The target is a CarD family transcriptional regulator, or possibly one domain of it. The binder is a 63-residue miniprotein.

Target sequence: MFQEGDKIIYPMYGAGIIEKVEEKESLEGLGKYYIIRIPNGNLRISLKADKSRLMGLRKIGGRKEIAETLCKVAGTTASHSENWNQRYKDNLEKMKTGQLFEVVEVVKSLYDREKTKGLSSNEKKLLSTGKRIVLSEIIYSYDIDLEKAEDLLANLVLNC

Starting binder sequence: MTVEQFEKALRLNPFFYEEFEDKKEEFLENGGSEEDLEELFFDFQKYLAENYGIYIEFDPSLQ

Computed backbone of the complex, before any changes:
């Protein structure tokens, strides 16, 4: 359950804030909705509260939790399918979970692949999306600007 | 929210964008025209509400 002012991750879109909790009319009568403000793309998303678990909505992690997750991913060697369609689908499913470990693992895997084998157009979009999500969580949790968040991600995960 | 703004919002989410492209392909195969894409976007927004319980809006206050 979320409340007004909570900082959250919306899978695929990134960090946002619960602007308010309100009742809205729907086909099934009055329903509880979260009004979520997401800076990425200047979006406001109204989400039916009983769908928050299905969509993978979560509170942002604390600084220690985020740092530990980044370090854990940096120490892993990703295994991936040699089939490009399956590889993309696997990465997309990981991104869909919204879990920081899964998203960062995709980012690291694609970043490393770009340096050796290159990326397809869809993979470049997925890398960009994943970076945006991870950076948005770092920015909100550490209360730092984008440049510092990019340095943190690069130093802890990408350039290790 | 304009059709252009909605499409931009979909592109930020590759999962939704791929679902939209699938429905666009079906729309065109069933005789829809590209001139009627506004109807397709309206239908997709309804699809998101029905299947995921979400409504997406452009928020100019974040600029």

The site spans a target strand running from Leu43 to Lys48, the neighboring Tyr10, Met12 and Tyr13, and a helical surface that includes Tyr88, Lys96 and Leu126. The binder pairs its own strand with the target's through backbone hydrogen bonds, while its first two helices meet the patch around the target's Tyr13. Nothing here is measured in a lab: structures and outcomes alike are computed. Each step mutates the template, meaning the best binder so far, and is compared with it.

We begin with Ile54 to Asn, and the short version is that binding is likely worse. Ile54 sits at the start of the binder's strand, against the target's Ile45 and Leu47. The mutant has no reliable pose, so its contacts are unknown, but asparagine is a poor strand former and offers little to those nonpolar neighbors.

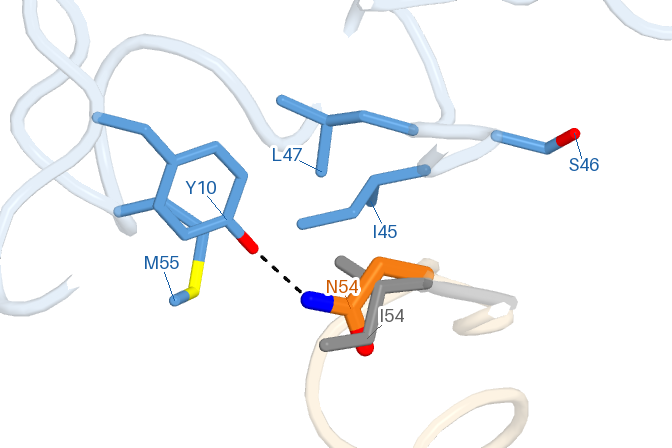
Ile54 to Asn near the target's Tyr10, Ile45 and Leu47, with the old side chain in gray, the new one in orange and target residues in blue. Throughout, dashed lines are the polar contacts of just the one model drawn; the text counts only contacts that most of the models share.

The next step combines Leu12 to Phe, Glu18 to Ile and Phe58 to Tyr, and the predicted affinity trails the template's. In the template, Leu12 rests on the target's Tyr13, Glu18 hydrogen bonds to its Tyr88, and Phe58 touches its Asn42. Isoleucine cannot make Glu18's side-chain bond, but with simultaneous mutations and an uncertain pose, no single one can be blamed.

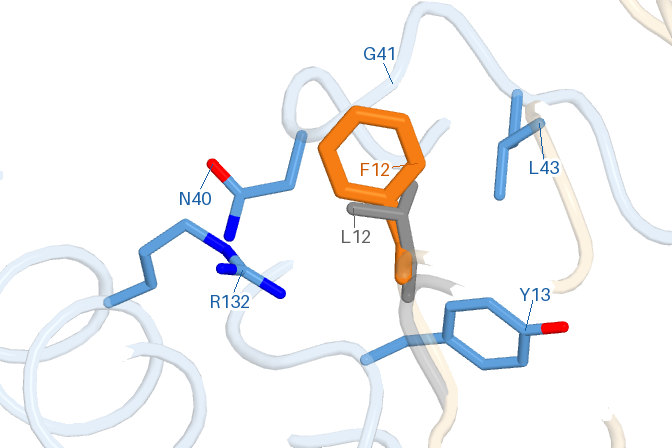
Leu12 to Phe beside the target's Tyr13, Leu43 and Arg132.

With Asn13 to Met installed, the design is expected to be an inferior binder. Asn13 lies in the loop between the first two helices and nestles against the target's Met12 and Tyr13. The mutant cannot be placed with confidence. Asparagine often shapes the entry into a helix, a job that the longer, nonpolar methionine may do poorly.

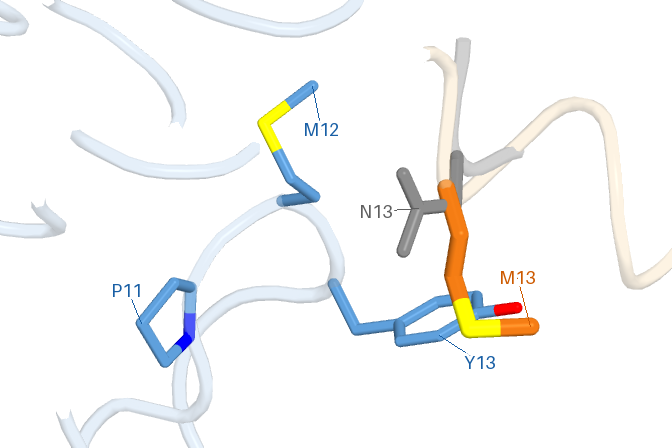
Asn13 to Met, laid onto the template's pose, near the target's Pro11, Met12 and Tyr13.

Making Leu10 to Glu, Ile56 to Thr and Asp59 to Ala together greatly destabilizes the modelled complex. Leu10, in the first helix, only grazes the target's Tyr13, whereas Ile56 packs against both Tyr13 and Leu43. Asp59, just past the binder's strand, forms a salt bridge with the target's Arg44 and a backbone bond with its Asn42. No dependable pose emerges. Losing the salt bridge and shrinking a hydrophobic side chain could both hurt, as could the new charge, but their effects cannot be separated.

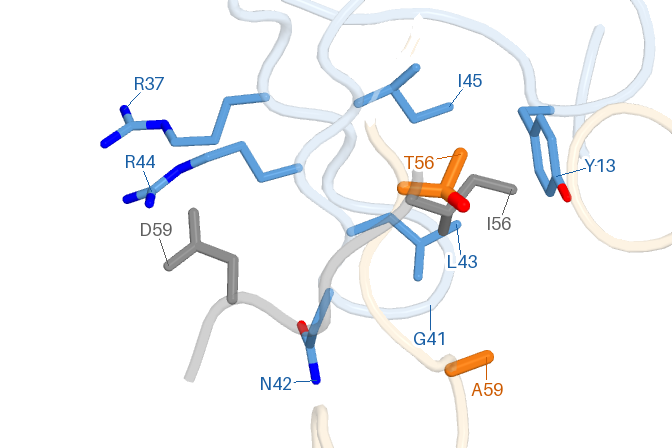
Asp59 to Ala and Ile56 to Thr, laid onto the template's pose, with the target's Tyr13, Asn42, Leu43 and Arg44.

If the binder is given Pro14 to Tyr, it will likely bind the target worse. Pro14 opens the second helix and fits among the target's Met12, Leu126 and Thr129. The mutant's placement is unresolved, but a compact, rigid ring plausibly suits both this niche and the start of a helix better than a large aromatic does.

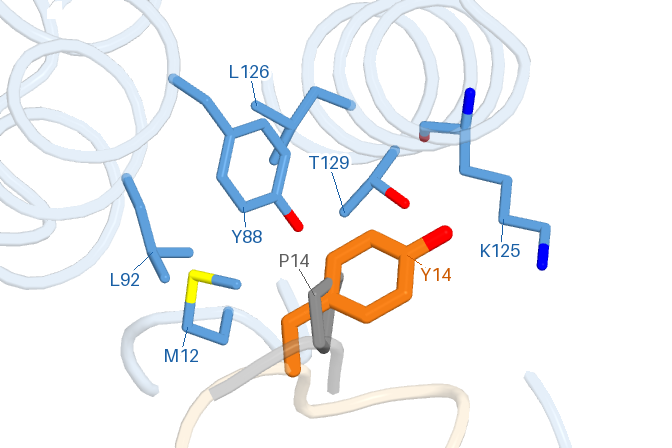
Pro14 to Tyr among the target's Met12, Leu126 and Thr129.

For Ile56 to Gln, the prediction in brief is weaker binding. Here the mid-strand residue that covers the target's Tyr13 and Leu43 changes on its own. Again there is no trustworthy pose. Glutamine probably lacks the shape and nonpolar surface that let isoleucine fit there.

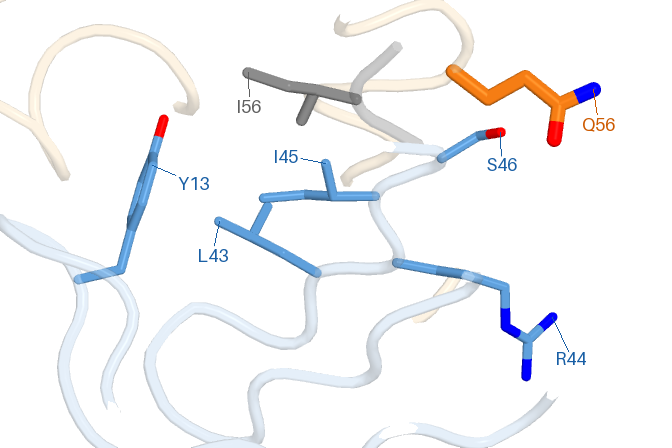
Ile56 to Gln near the target's Tyr13, Leu43 and Ile45.

The computed affinity conferred by Phe16 to Tyr exceeds that of the template. This second-helix ring still packs against the target's Tyr13, and its added hydroxyl now hydrogen bonds to the target's Tyr10. Elsewhere, the binder's Ile56 gains contact with the target's Ile45, and its Tyr55 loses contact with Tyr33. The likely lesson is that adding a polar group pays when it finds a partner and preserves the existing packing. Tyr16 joins the template.

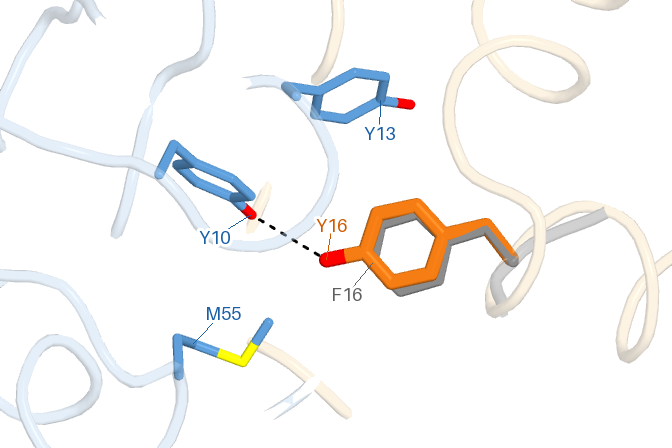
Phe16 to Tyr with the target's Tyr10, Tyr13 and Met55.

Carrying Ala9 to Tyr, the design is predicted to be a far poorer binder. Ala9, in the first helix, is close enough for its backbone to hydrogen bond to the target's Tyr13 while its methyl group touches Leu43. The mutant finds no convincing pose, and the simplest inference is that a bulky ring has no room here.

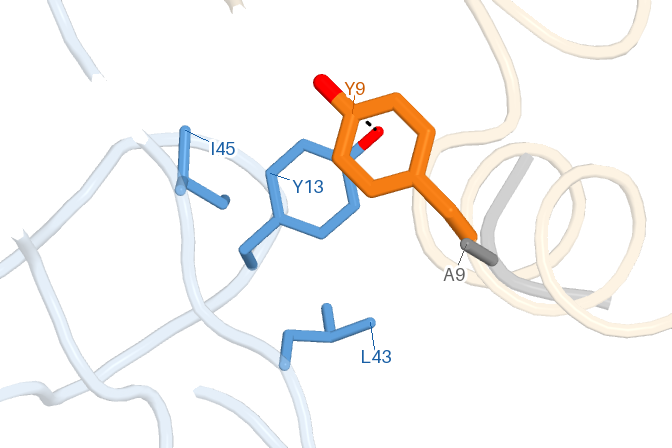
Ala9 to Tyr beside the target's Tyr13, Leu43 and Ile45.

Phe58 to Tyr, now tried alone, leaves the modelled complex about as stable as before. Either ring lies against the target's Asn42 at the end of the binder's strand. Unlike the hydroxyl at position 16, this one finds no partner on the target, which may be why it adds nothing. The template keeps Phe58.

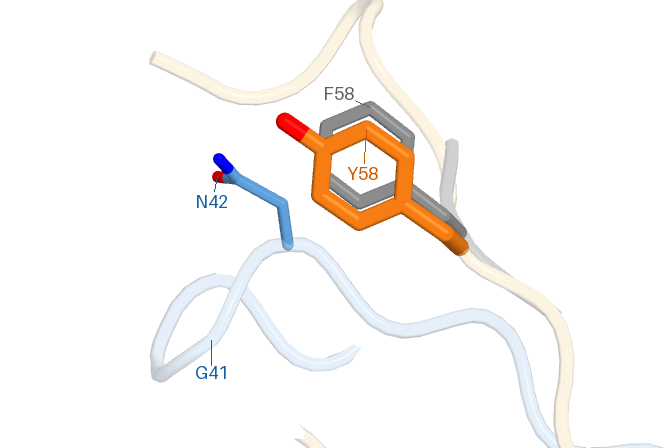
Phe58 to Tyr next to the target's Gly41 and Asn42.

Give the binder Ile56 to Leu and it will likely hold the target less well. Leucine keeps the contact with the target's Ile45 but loses the one with Tyr13. New packing by the binder's Tyr55 on Tyr33 and Glu57 on Arg44 does not make up for it. Leucine and isoleucine are equally large and both hydrophobic, so together with the glutamine result this suggests that exact shape matters here.

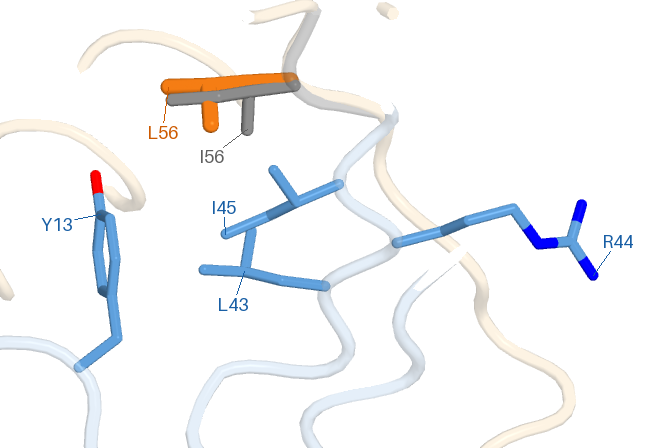
Ile56 to Leu with the target's Tyr13, Leu43 and Ile45.

The short version for Phe15 to Gln is likely better binding. This second-helix position leans on the target's Lys96 both before and after, so the contacts do not explain the gain. A polar amide may simply be more comfortable than a phenyl ring beside a charged lysine. Gln15 is carried forward.

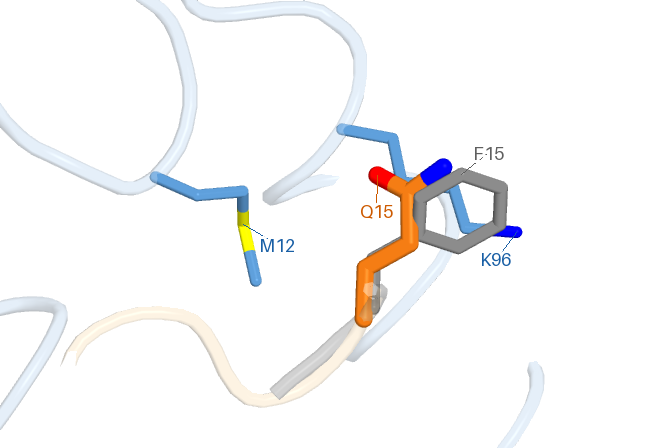
Phe15 to Gln near the target's Met12 and Lys96.

With Tyr55 to Glu, the predicted affinity surpasses the template's. Tyrosine, which no longer touches the target's Tyr33, contributes only a backbone bond to the target's Ser46, and glutamate keeps that bond. No new contact accounts for the result, though a charged side chain may suit this strand position better than an idle aromatic ring. Glu55 enters the template.

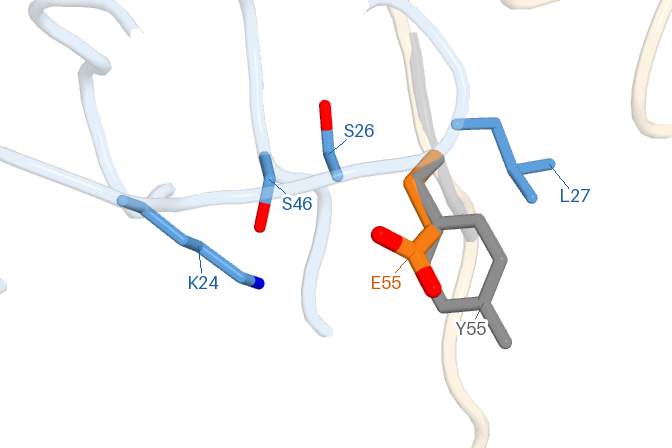
Tyr55 to Glu near the target's Lys24, Ser26, Leu27 and Ser46.

Once Ala9 to Ser is installed, the design is expected to be a roughly equivalent binder. Serine preserves the backbone bond to the target's Tyr13 and the packing on Leu43. Set beside the tyrosine result, this implies that small size matters more here than polarity. The template retains Ala9.

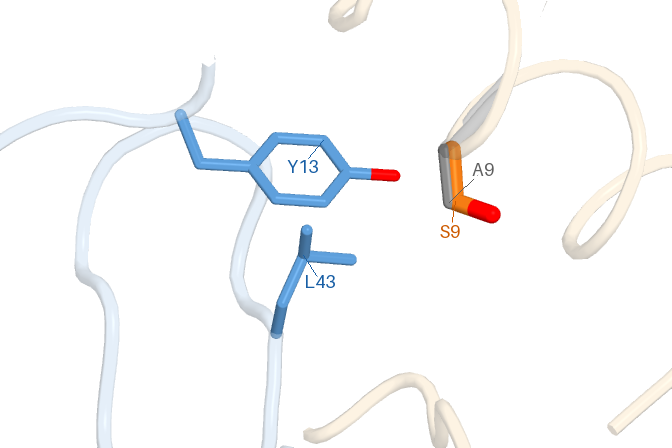
Ala9 to Ser beside the target's Tyr13 and Leu43.

The computed effect of Ile54 to Leu is to destabilize the complex. Leucine still reaches the target's Leu47 but lets go of Ile45. Farther off, the binder's Ala9 loses the target's Leu43, and its Ala49 loses Leu27. Like asparagine, leucine lacks a branch at the beta carbon, a feature that favors strands and may help seat this one.

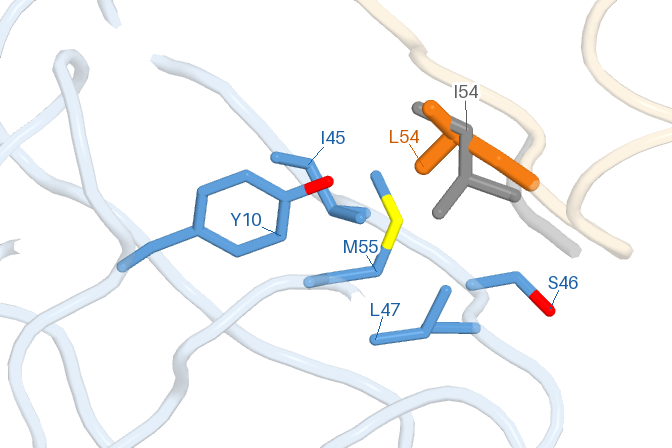
Ile54 to Leu with the target's Tyr10, Ile45 and Leu47.

If the binder receives Gln45 to Arg, Ile54 to Thr and Phe58 to Tyr, it will likely bind the target better. Position 45, in the third helix, only brushes the target's Leu27 with either side chain, and position 58 stays against Asn42. Thr54 exchanges packing on the target's Ile45 and Leu47 for a hydrogen bond to its Tyr10. Meanwhile, the binder's Glu55 now bonds to the target's Ser26 and packs against Leu27, and its Glu50 makes a backbone hydrogen bond to Lys51. Threonine is beta-branched, which fits the earlier results at position 54, and Tyr58 was neutral alone in an earlier template. Still, neither Thr54 nor Arg45 is tested separately, so the credit belongs to the set, and all three are kept.

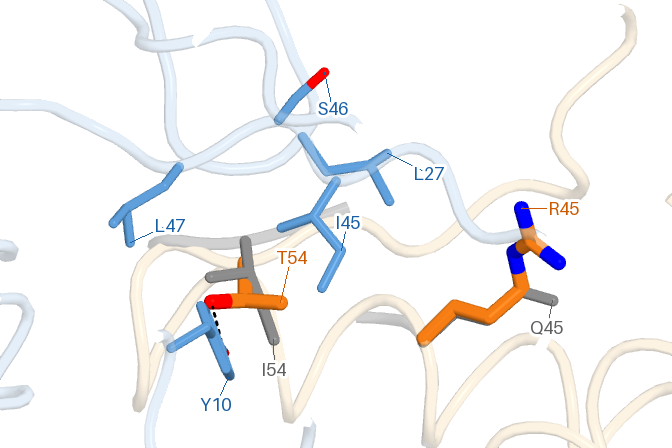
Ile54 to Thr and Gln45 to Arg with the target's Tyr10, Leu27, Ile45 and Leu47.

For Glu18 to Val, Ile56 to Met and Glu57 to Ile together, the forecast is weaker binding. Val18 gives up the hydrogen bond to the target's Tyr88 and makes no lasting contact. Met56 still packs on the target's Tyr13 and Ile45, while Ile57 keeps the backbone bond to Arg44 and adds packing on Arg44 and Ser46. However, the binder's Tyr58 and Asp59 lose their packing and backbone bond, respectively, with the target's Asn42, and its Ala49 parts from Glu28. The lost polar anchor and a loosened strand end may both contribute, but no mutation is isolated.

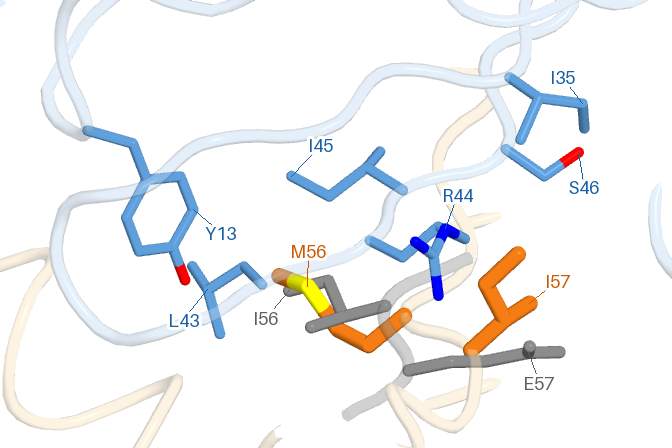
Glu57 to Ile and Ile56 to Met with the target's Tyr13, Arg44, Ile45 and Ser46.

The best design overall carries Phe15 to Gln, Phe16 to Tyr, Gln45 to Arg, Ile54 to Thr, Tyr55 to Glu and Phe58 to Tyr. It is predicted to bind far better than the starting design, with a confidently modelled interface.

Final binder sequence: MTVEQFEKALRLNPQYYEEFEDKKEEFLENGGSEEDLEELFFDFRKYLAENYGTEIEYDPSLQ

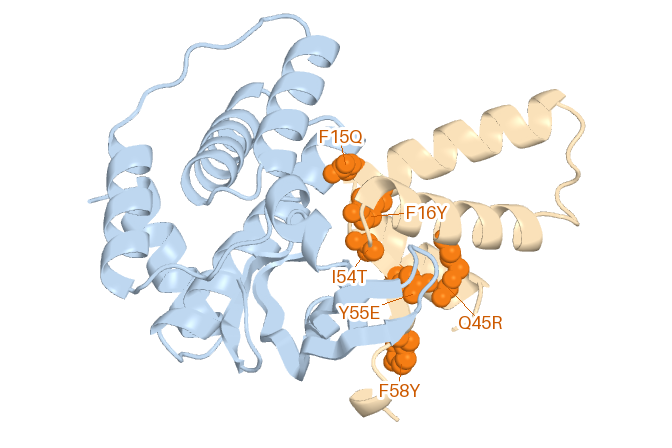
The whole final complex, with the target in pale blue, the binder in pale orange and the side chains that differ from the start as orange spheres.

For this target, the predictions favor a binder strand whose backbone, from Gly53 to Asp59, pairs with the target from Lys48 to Asn42. Along it, they favor a beta-branched residue at 54, glutamate at 55 toward the target's Ser26, and isoleucine at 56 against its Tyr13 and Ile45. Either phenylalanine or tyrosine serves at 58. On the helical side, they favor a small residue at 9, asparagine at 13, proline at 14, glutamine over phenylalanine at 15, and a tyrosine at 16 that reaches the target's Tyr10. The binder's Glu18 and Asp59 look worth keeping for their bonds to the target's Tyr88 and Arg44, although they change only alongside other mutations. The predictions argue against bulky rings at 9 and 14, and against assuming that leucine can stand in for isoleucine in the strand.